Nanobody designs against a Bacteroidales thioredoxin family protein

The nanobody covers a patch of this thioredoxin family protein where helices meet a short loop and a strand, a surface of leucines mixed with charged and polar side chains. All structures and binding changes here come from computer prediction, with nothing measured at the bench.

Target sequence: MYNTLTTVQTRAVVLVSSLEEFKSYLNTSLVAVCFTATWSGPCKMYKPIYHKVSEKYTASVCRFLEVDVDESPELAELFNVVKVPTTIIIKNGEVVAQALGILTEAALTELIESYKVK

Starting nanobody: QVQLVQSGGGLVQAGGSLRLSCAASVRLSGIIFIGWYRQAPGKQRELVADIFSNGATYYADSGKGRFTISRDNAKNTVYLQMNRLKPEDTAVYYCHAQRRGDSSGNAWGQGTQVTVSS

Modelled complex:
Amino acid sequence: MYNTLTTVQTRAVVLVSSLEEFKSYLNTSLVAVCFTATWSGPCKMYKPIYHKVSEKYTASVCRFLEVDVDESPELAELFNVVKVPTTIIIKNGEVVAQALGILTEAALTELIESYKVK
Amino acid sequence: QVQLVQSGGGLVQAGGSLRLSCAASVRLSGIIFIGWYRQAPGKQRELVADIFSNGATYYADSGKGRFTISRDNAKNTVYLQMNRLKPEDTAVYYCHAQRRGDSSGNAWGQGTQVTVSS
């Protein structure tokens, strides 16, 4: 069994470490952001779910970002993120959803689909 | 295309204050974020402050506590109030905005010199 599709899809999530880098993605019409921390058990459980959902979308449809709150506390402060994991959906530069805790694959997918615009 | 017209700036003694203005050619509701960068001779351009469409503000450490970004939606203008200025604040200040909608909506103002004498 070959695995060529797996290597392409693992590059969908972008790790963002600065406000400047973060701002460069806001010109995308739909952006998901996962706030995470390496010490968090729930974040370890959520990471494969978040990455799996990201594989359903091209960057032109929805860009998936990941922010480590210890490396980039200024980004967590900007969105008033106080718990991890937290998923934020940004549409056209505005936060349209903020979900605390682990989302199932179905819940995250439905959340993104509700804001996706053709 | 968004056009940004800057005003303000000039020469001031250390400890003084200046207010920079940036007028946009479109309503501010059509802009995801707008803010200020600065560049001293021989240095890289650095972010100073941003205001986002939801009203959230960001300040770089170099100006935190001394600089205040604000907006006047009726005038389509953003202001940077700079207090307790230091010689280290000497730079050309550039207004920068990202227009809501598509990826080509990035705009820069013409630049305003700020010189703080000791």

Positions run sequentially along each chain, without an antibody numbering scheme. In the starting complex, the binder's CDR1 and CDR2 lie against target L19, K23, L26, E74 and L78, its framework residues Y37 and L47 meet target E20, and CDR3 reaches target N92 and E94. Each design is made from and compared with the template, meaning the best design up to that point.

Design 1. The changes I to V at position 32 and D to N at position 102 are predicted to reduce affinity. Binder I32, in CDR1, rests against target L26 and G93, while D102, in CDR3, only grazes target N27. The variant cannot be placed reliably, so its contacts are unknown. Valine may be too short, though the lost charge could also matter.

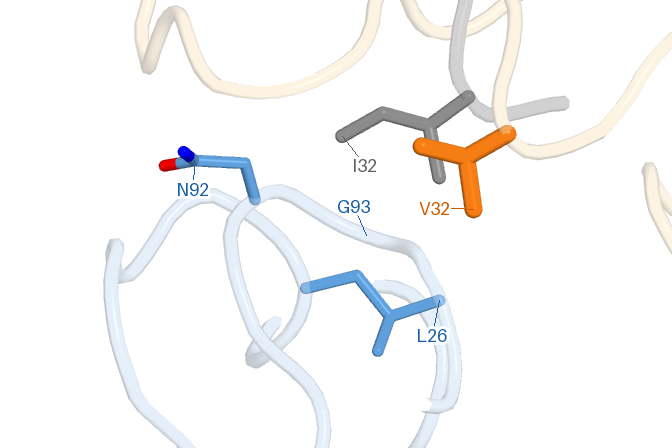
I to V at position 32 near target L26, N92 and G93, with the old side chain gray, the new one orange and target residues blue. Here and below, any dashes link polar atoms that lie close in one sampled model; the description keeps to bonds found in a majority of the models.

Design 2. Taken together, D to Y at position 50 and S to W at position 103 are a large predicted setback. Binder D50, in CDR2, forms a salt bridge with target K23, and S103 brushes target N27. No dependable binding mode emerges. Tyrosine cannot supply the charge that complements the lysine, which is a plausible cause.

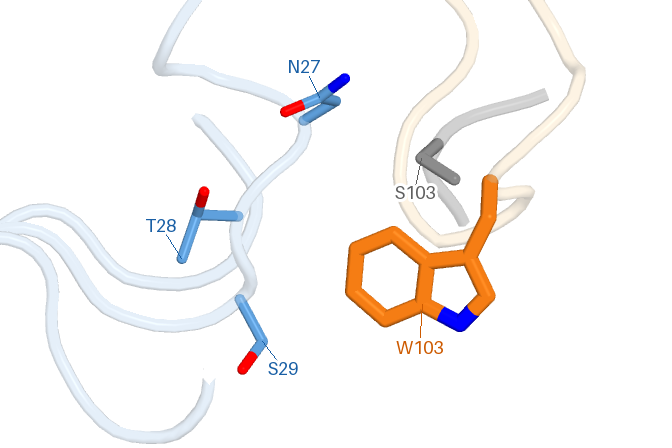
S to W at position 103, overlaid on the template's pose beside target N27, T28 and S29.

Design 3. Once F to I at position 52 and R to A at position 100 are made, the modelled interaction is undermined. Binder F52 lies against target K23 and L78. Binder R100 hydrogen-bonds to the target's N92 backbone and forms a salt bridge with its E94. Alanine can do neither, but with the new placement uncertain, either change could be responsible.

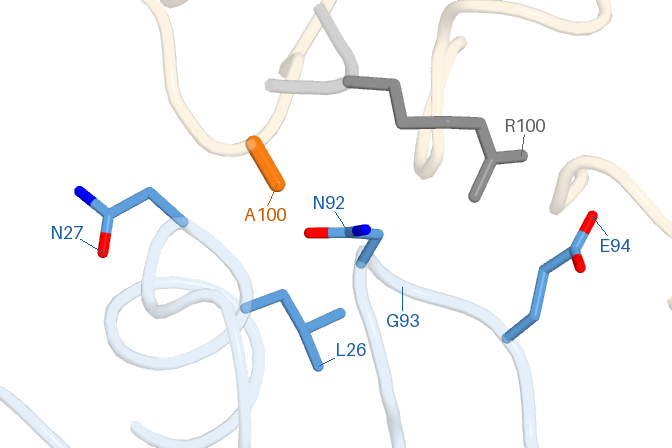
R to A at position 100, overlaid on the template's pose near target N92, G93 and E94.

Design 4. The pair F to L at position 52 and S to A at position 53 is predicted to reduce affinity sharply, leaving no trustworthy complex. Binder S53 only skims target G93 and E94, so suspicion falls on position 52. Leucine is hydrophobic but lacks a flat ring to lay against target K23 and L78.

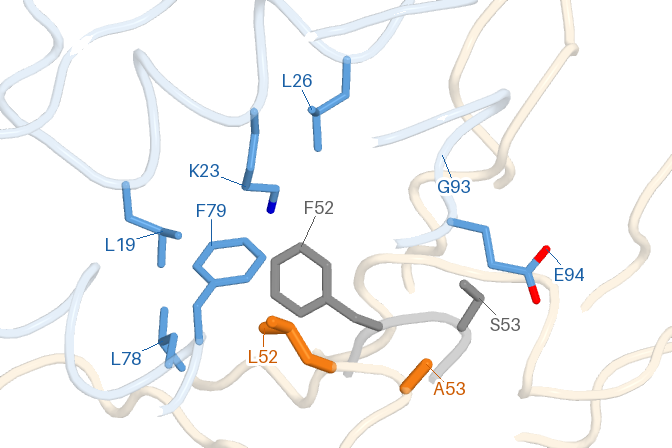
F to L at position 52 and S to A at position 53, with target K23, L26, L78, G93 and E94.

Design 5. F to G at position 52 with S to D at position 53 amounts to a major predicted setback. The pose is unresolved, but glycine presumably leaves target L78 uncovered, and aspartate brings a negative charge toward target E94.

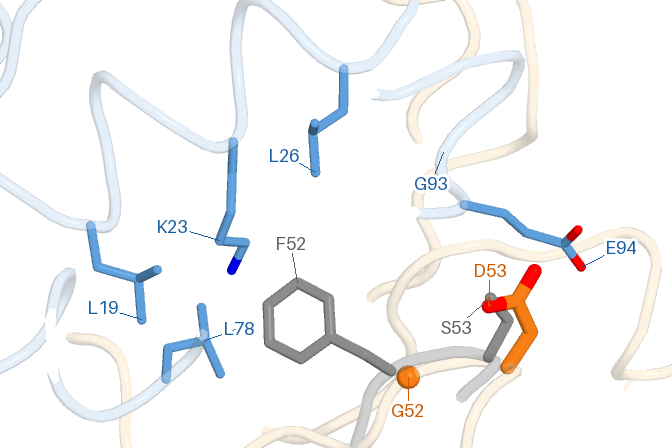
F to G at position 52 and S to D at position 53, overlaid on the template's pose near target K23, L78 and E94.

Design 6. With F to V at position 33 and S to D at position 103, the computed interaction is badly undermined. Binder F33, in CDR1, sits against target K23 and L26, whereas S103 is peripheral. No credible pose remains, perhaps because valine cannot cover the same nonpolar surface.

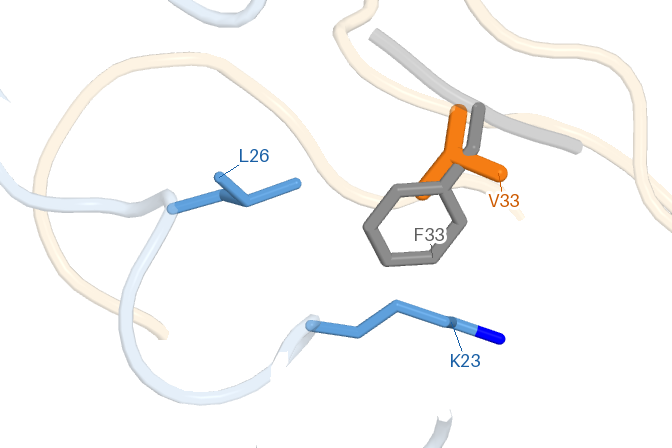
F to V at position 33, with target K23 and L26.

Design 7. The changes Y to W at position 58 and S to N at position 103 lower predicted affinity. Binder Y58, in CDR2, fits against target L19 and E74. The larger indole may suit that space poorly, although the uncertain placement and the second change leave this open.

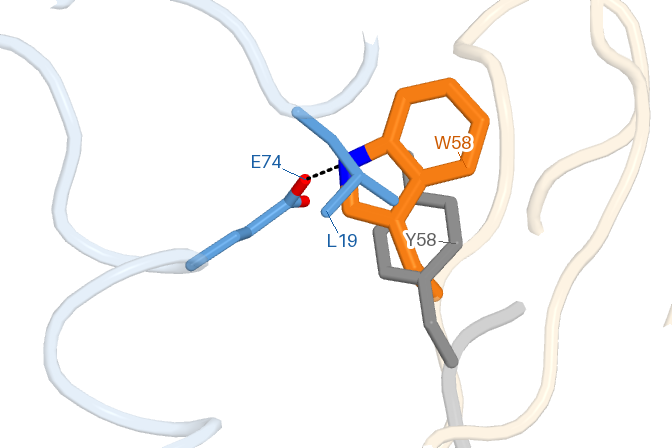
Y to W at position 58, with target L19 and E74.

Design 8. Overall, I to W at position 32 and F to D at position 52 are a severe predicted setback, with no reliable docking. Tryptophan may crowd target L26 and G93, where isoleucine fits, while aspartate puts a charge where the binder's ring meets target L78.

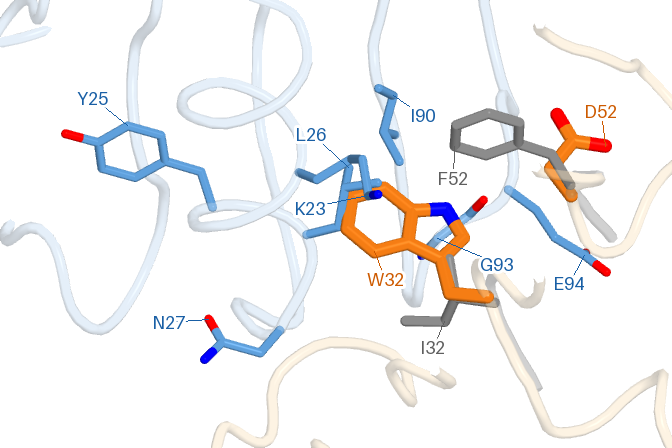
I to W at position 32 and F to D at position 52, overlaid on the template's pose near target K23, L26, N27 and G93.

Design 9. After F to V at position 33 and G to Q at position 101, the modelled interaction is much weaker and its geometry unclear. Binder G101 only brushes target N27. Valine at 33 now fares poorly with different partners, suggesting that the ring against target K23 and L26 matters.

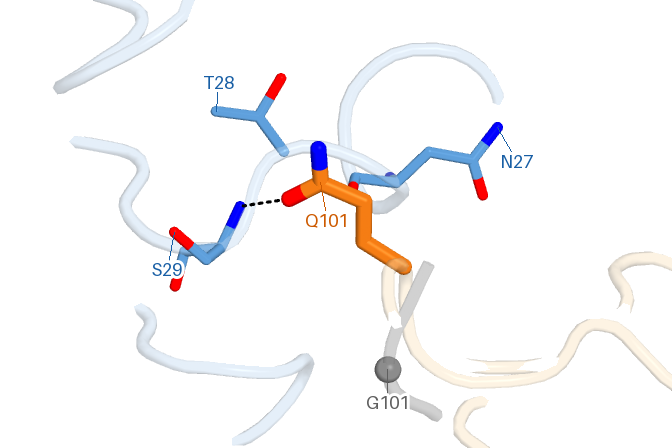
G to Q at position 101, with target N27, T28 and S29.

Design 10. F to G at position 33 with D to N at position 102 is predicted to cut affinity steeply. Again the binder has no settled position. Glycine removes the whole side chain facing target K23 and L26, in keeping with the valine results.

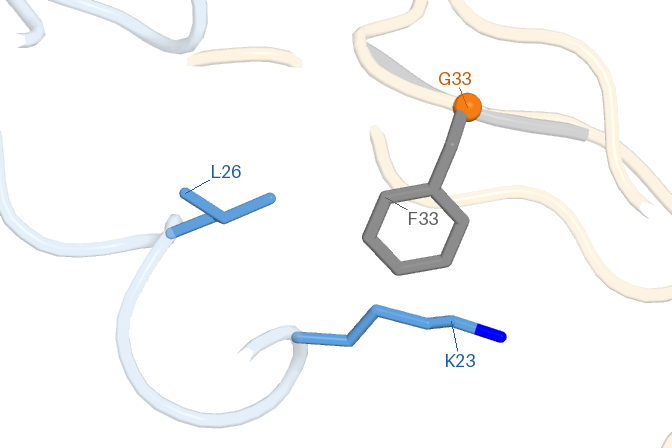
F to G at position 33, overlaid on the template's pose beside target K23 and L26.

Design 11. The combination of D to Y at position 50 and S to D at position 53 is a large computed setback, without a convincing pose. The acid pairing with target K23 is gone, and an acid near target E94 evidently does not compensate.

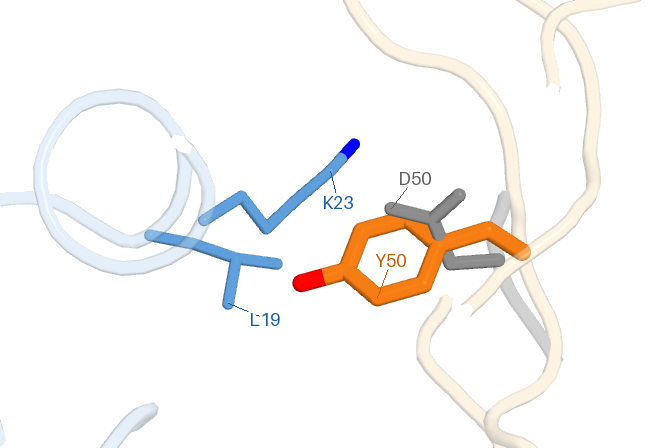
D to Y at position 50, overlaid on the template's pose beside target L19 and K23.

Design 12. Once D to N at position 50 and Y to W at position 58 are made, the predicted interaction weakens and the placement becomes doubtful. Asparagine keeps aspartate's shape but cannot form the salt bridge with target K23. Tryptophan at 58 also appears in design 7, so the loss cannot be assigned to charge alone.

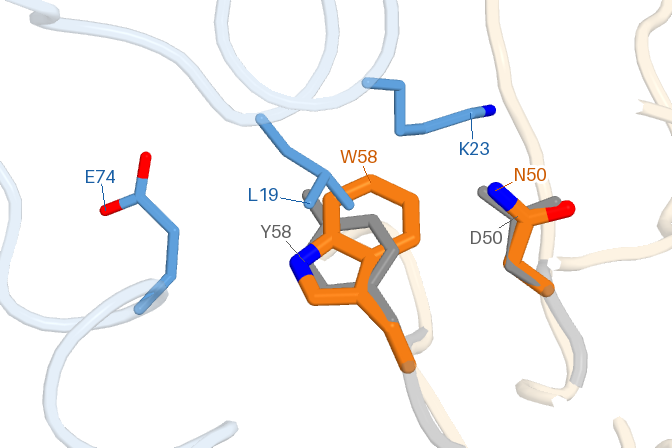
D to N at position 50 and Y to W at position 58, overlaid on the template's pose near target L19, K23 and E74.

Design 13. The changes I to L at position 32 and D to W at position 50 greatly reduce predicted affinity, and no firm pose results. Leucine keeps a similar hydrophobic group near target L26. Tryptophan, replacing the partner of target K23 with neutral bulk, seems the likelier cause.

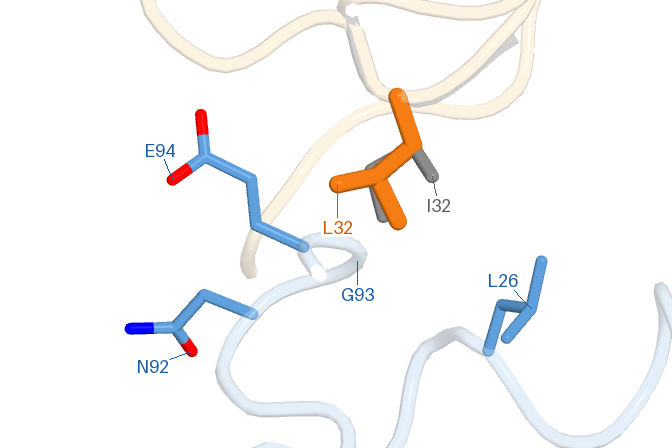
I to L at position 32, overlaid on the template's pose near target L26, N92, G93 and E94.

Design 14. Together, D to E at position 50 and S to P at position 103 are a predicted improvement. Binder E50 keeps the salt bridge with target K23, and P103 grazes target N27 as serine does. Binder L47 loses its contact with target E20. Glutamate's reach or proline's stiffening of CDR3 may help, but the contacts do not explain the gain. Both changes enter the template.

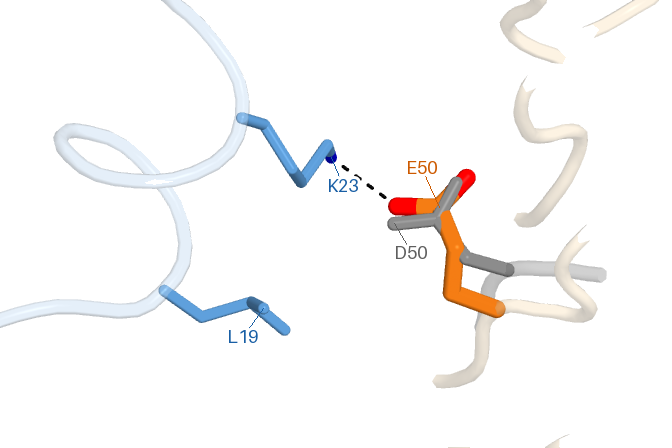
D to E at position 50, with target L19 and K23.

Design 15. With S to Y at position 53 and N to F at position 54, the modelled interaction is greatly strengthened. Binder Y53 lies against target E94, which serine only skims. Binder N54 has no steady contact, whereas F54 settles onto target F79 and V95. Burying this hydrophobic surface probably outweighs the loss of binder R100's packing against target E94, though the two rings are not tested separately. Both are carried forward.

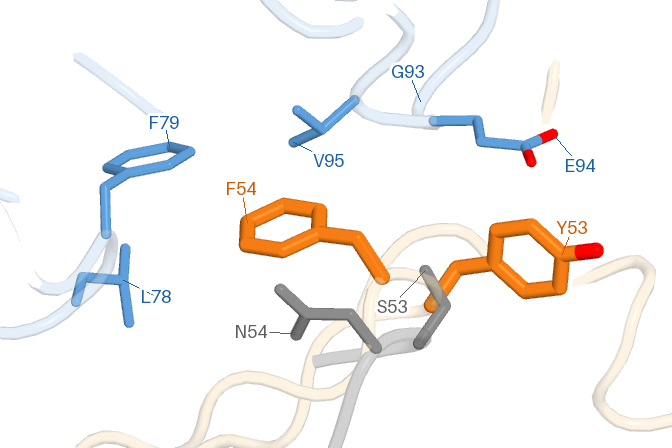
S to Y at position 53 and N to F at position 54, with target L78, F79, G93, E94 and V95.

Design 16. The pair I to L at position 32 and A to G at position 56 is predicted to enhance affinity. Binder L32 keeps target L26 and trades G93 for N27, while G56 largely gives up alanine's contact with target L78. Binder E50 now also nestles against target K23, and F33 loses target L26. This suggests a small resettling of the interface, with neither change isolated. Leucine's acceptance here also points toward tryptophan as the problem in design 13. Both changes join the template.

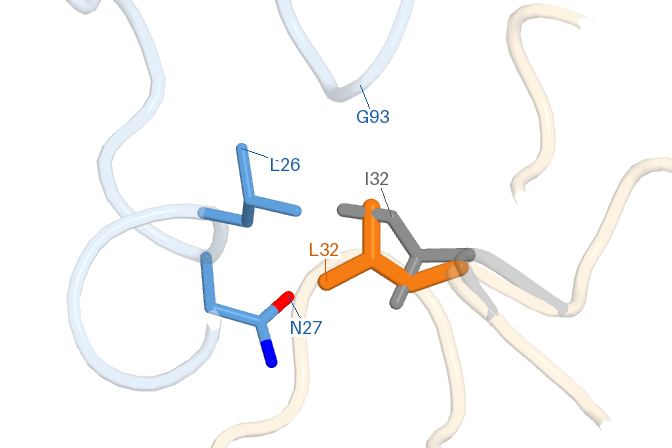
I to L at position 32, with target L26, N27 and G93.

Design 17. Y to D at position 58 with R to Y at position 100 is a large predicted setback, and the complex is no longer well defined. Aspartate removes the ring from target L19 and may repel target E74. Tyrosine may fail to reproduce arginine's hydrogen bond to the target's N92 backbone. The template is unchanged.

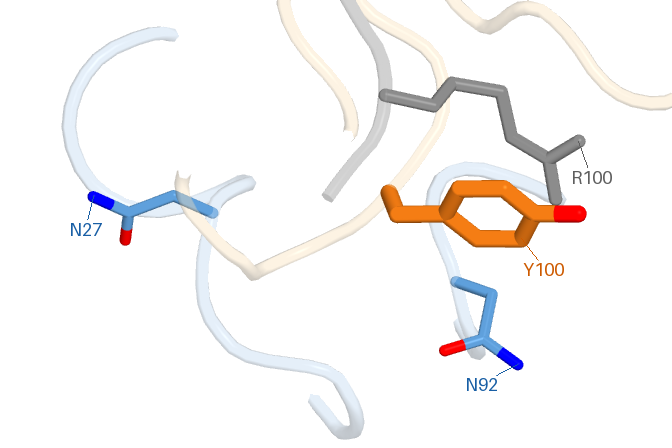
R to Y at position 100, with target N27 and N92.

Design 16 is the best overall, with a confidently modelled interface and far better predicted binding than the start. It carries L32, E50, Y53, F54, G56 and P103.

Final nanobody: QVQLVQSGGGLVQAGGSLRLSCAASVRLSGILFIGWYRQAPGKQRELVAEIFYFGGTYYADSGKGRFTISRDNAKNTVYLQMNRLKPEDTAVYYCHAQRRGDPSGNAWGQGTQVTVSS

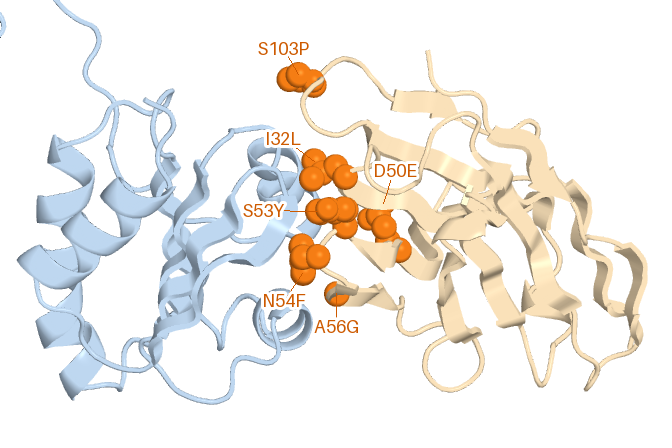
The final complex, with the target pale blue, the binder pale orange and side chains that differ from the start as orange spheres.

The predictions favor a binder that surrounds target K23, with an acid at position 50, glutamate in the best design, and phenylalanines at 33 and 52, the latter also covering target L26 and L78. The largest gain comes with aromatic rings at binder positions 53 and 54, against target G93 and E94 and target L78, F79 and V95 respectively. A medium aliphatic side chain at binder position 32 suits target L26, and tyrosine at 58 suits target L19 and E74. In CDR3, the favored arrangement has R100 hydrogen-bonded to the target's N92 backbone, while the backbone of R99, G101 and D102 hydrogen-bonds to target N27, with P103 alongside.

The predictions disfavor neutral residues at binder position 50, non-aromatic ones at 33 or 52, aspartate at 53, and the replacements tried for Y58 and R100. Because every design pairs its changes, these preferences are inferences, best supported where the same pattern recurs with different partners.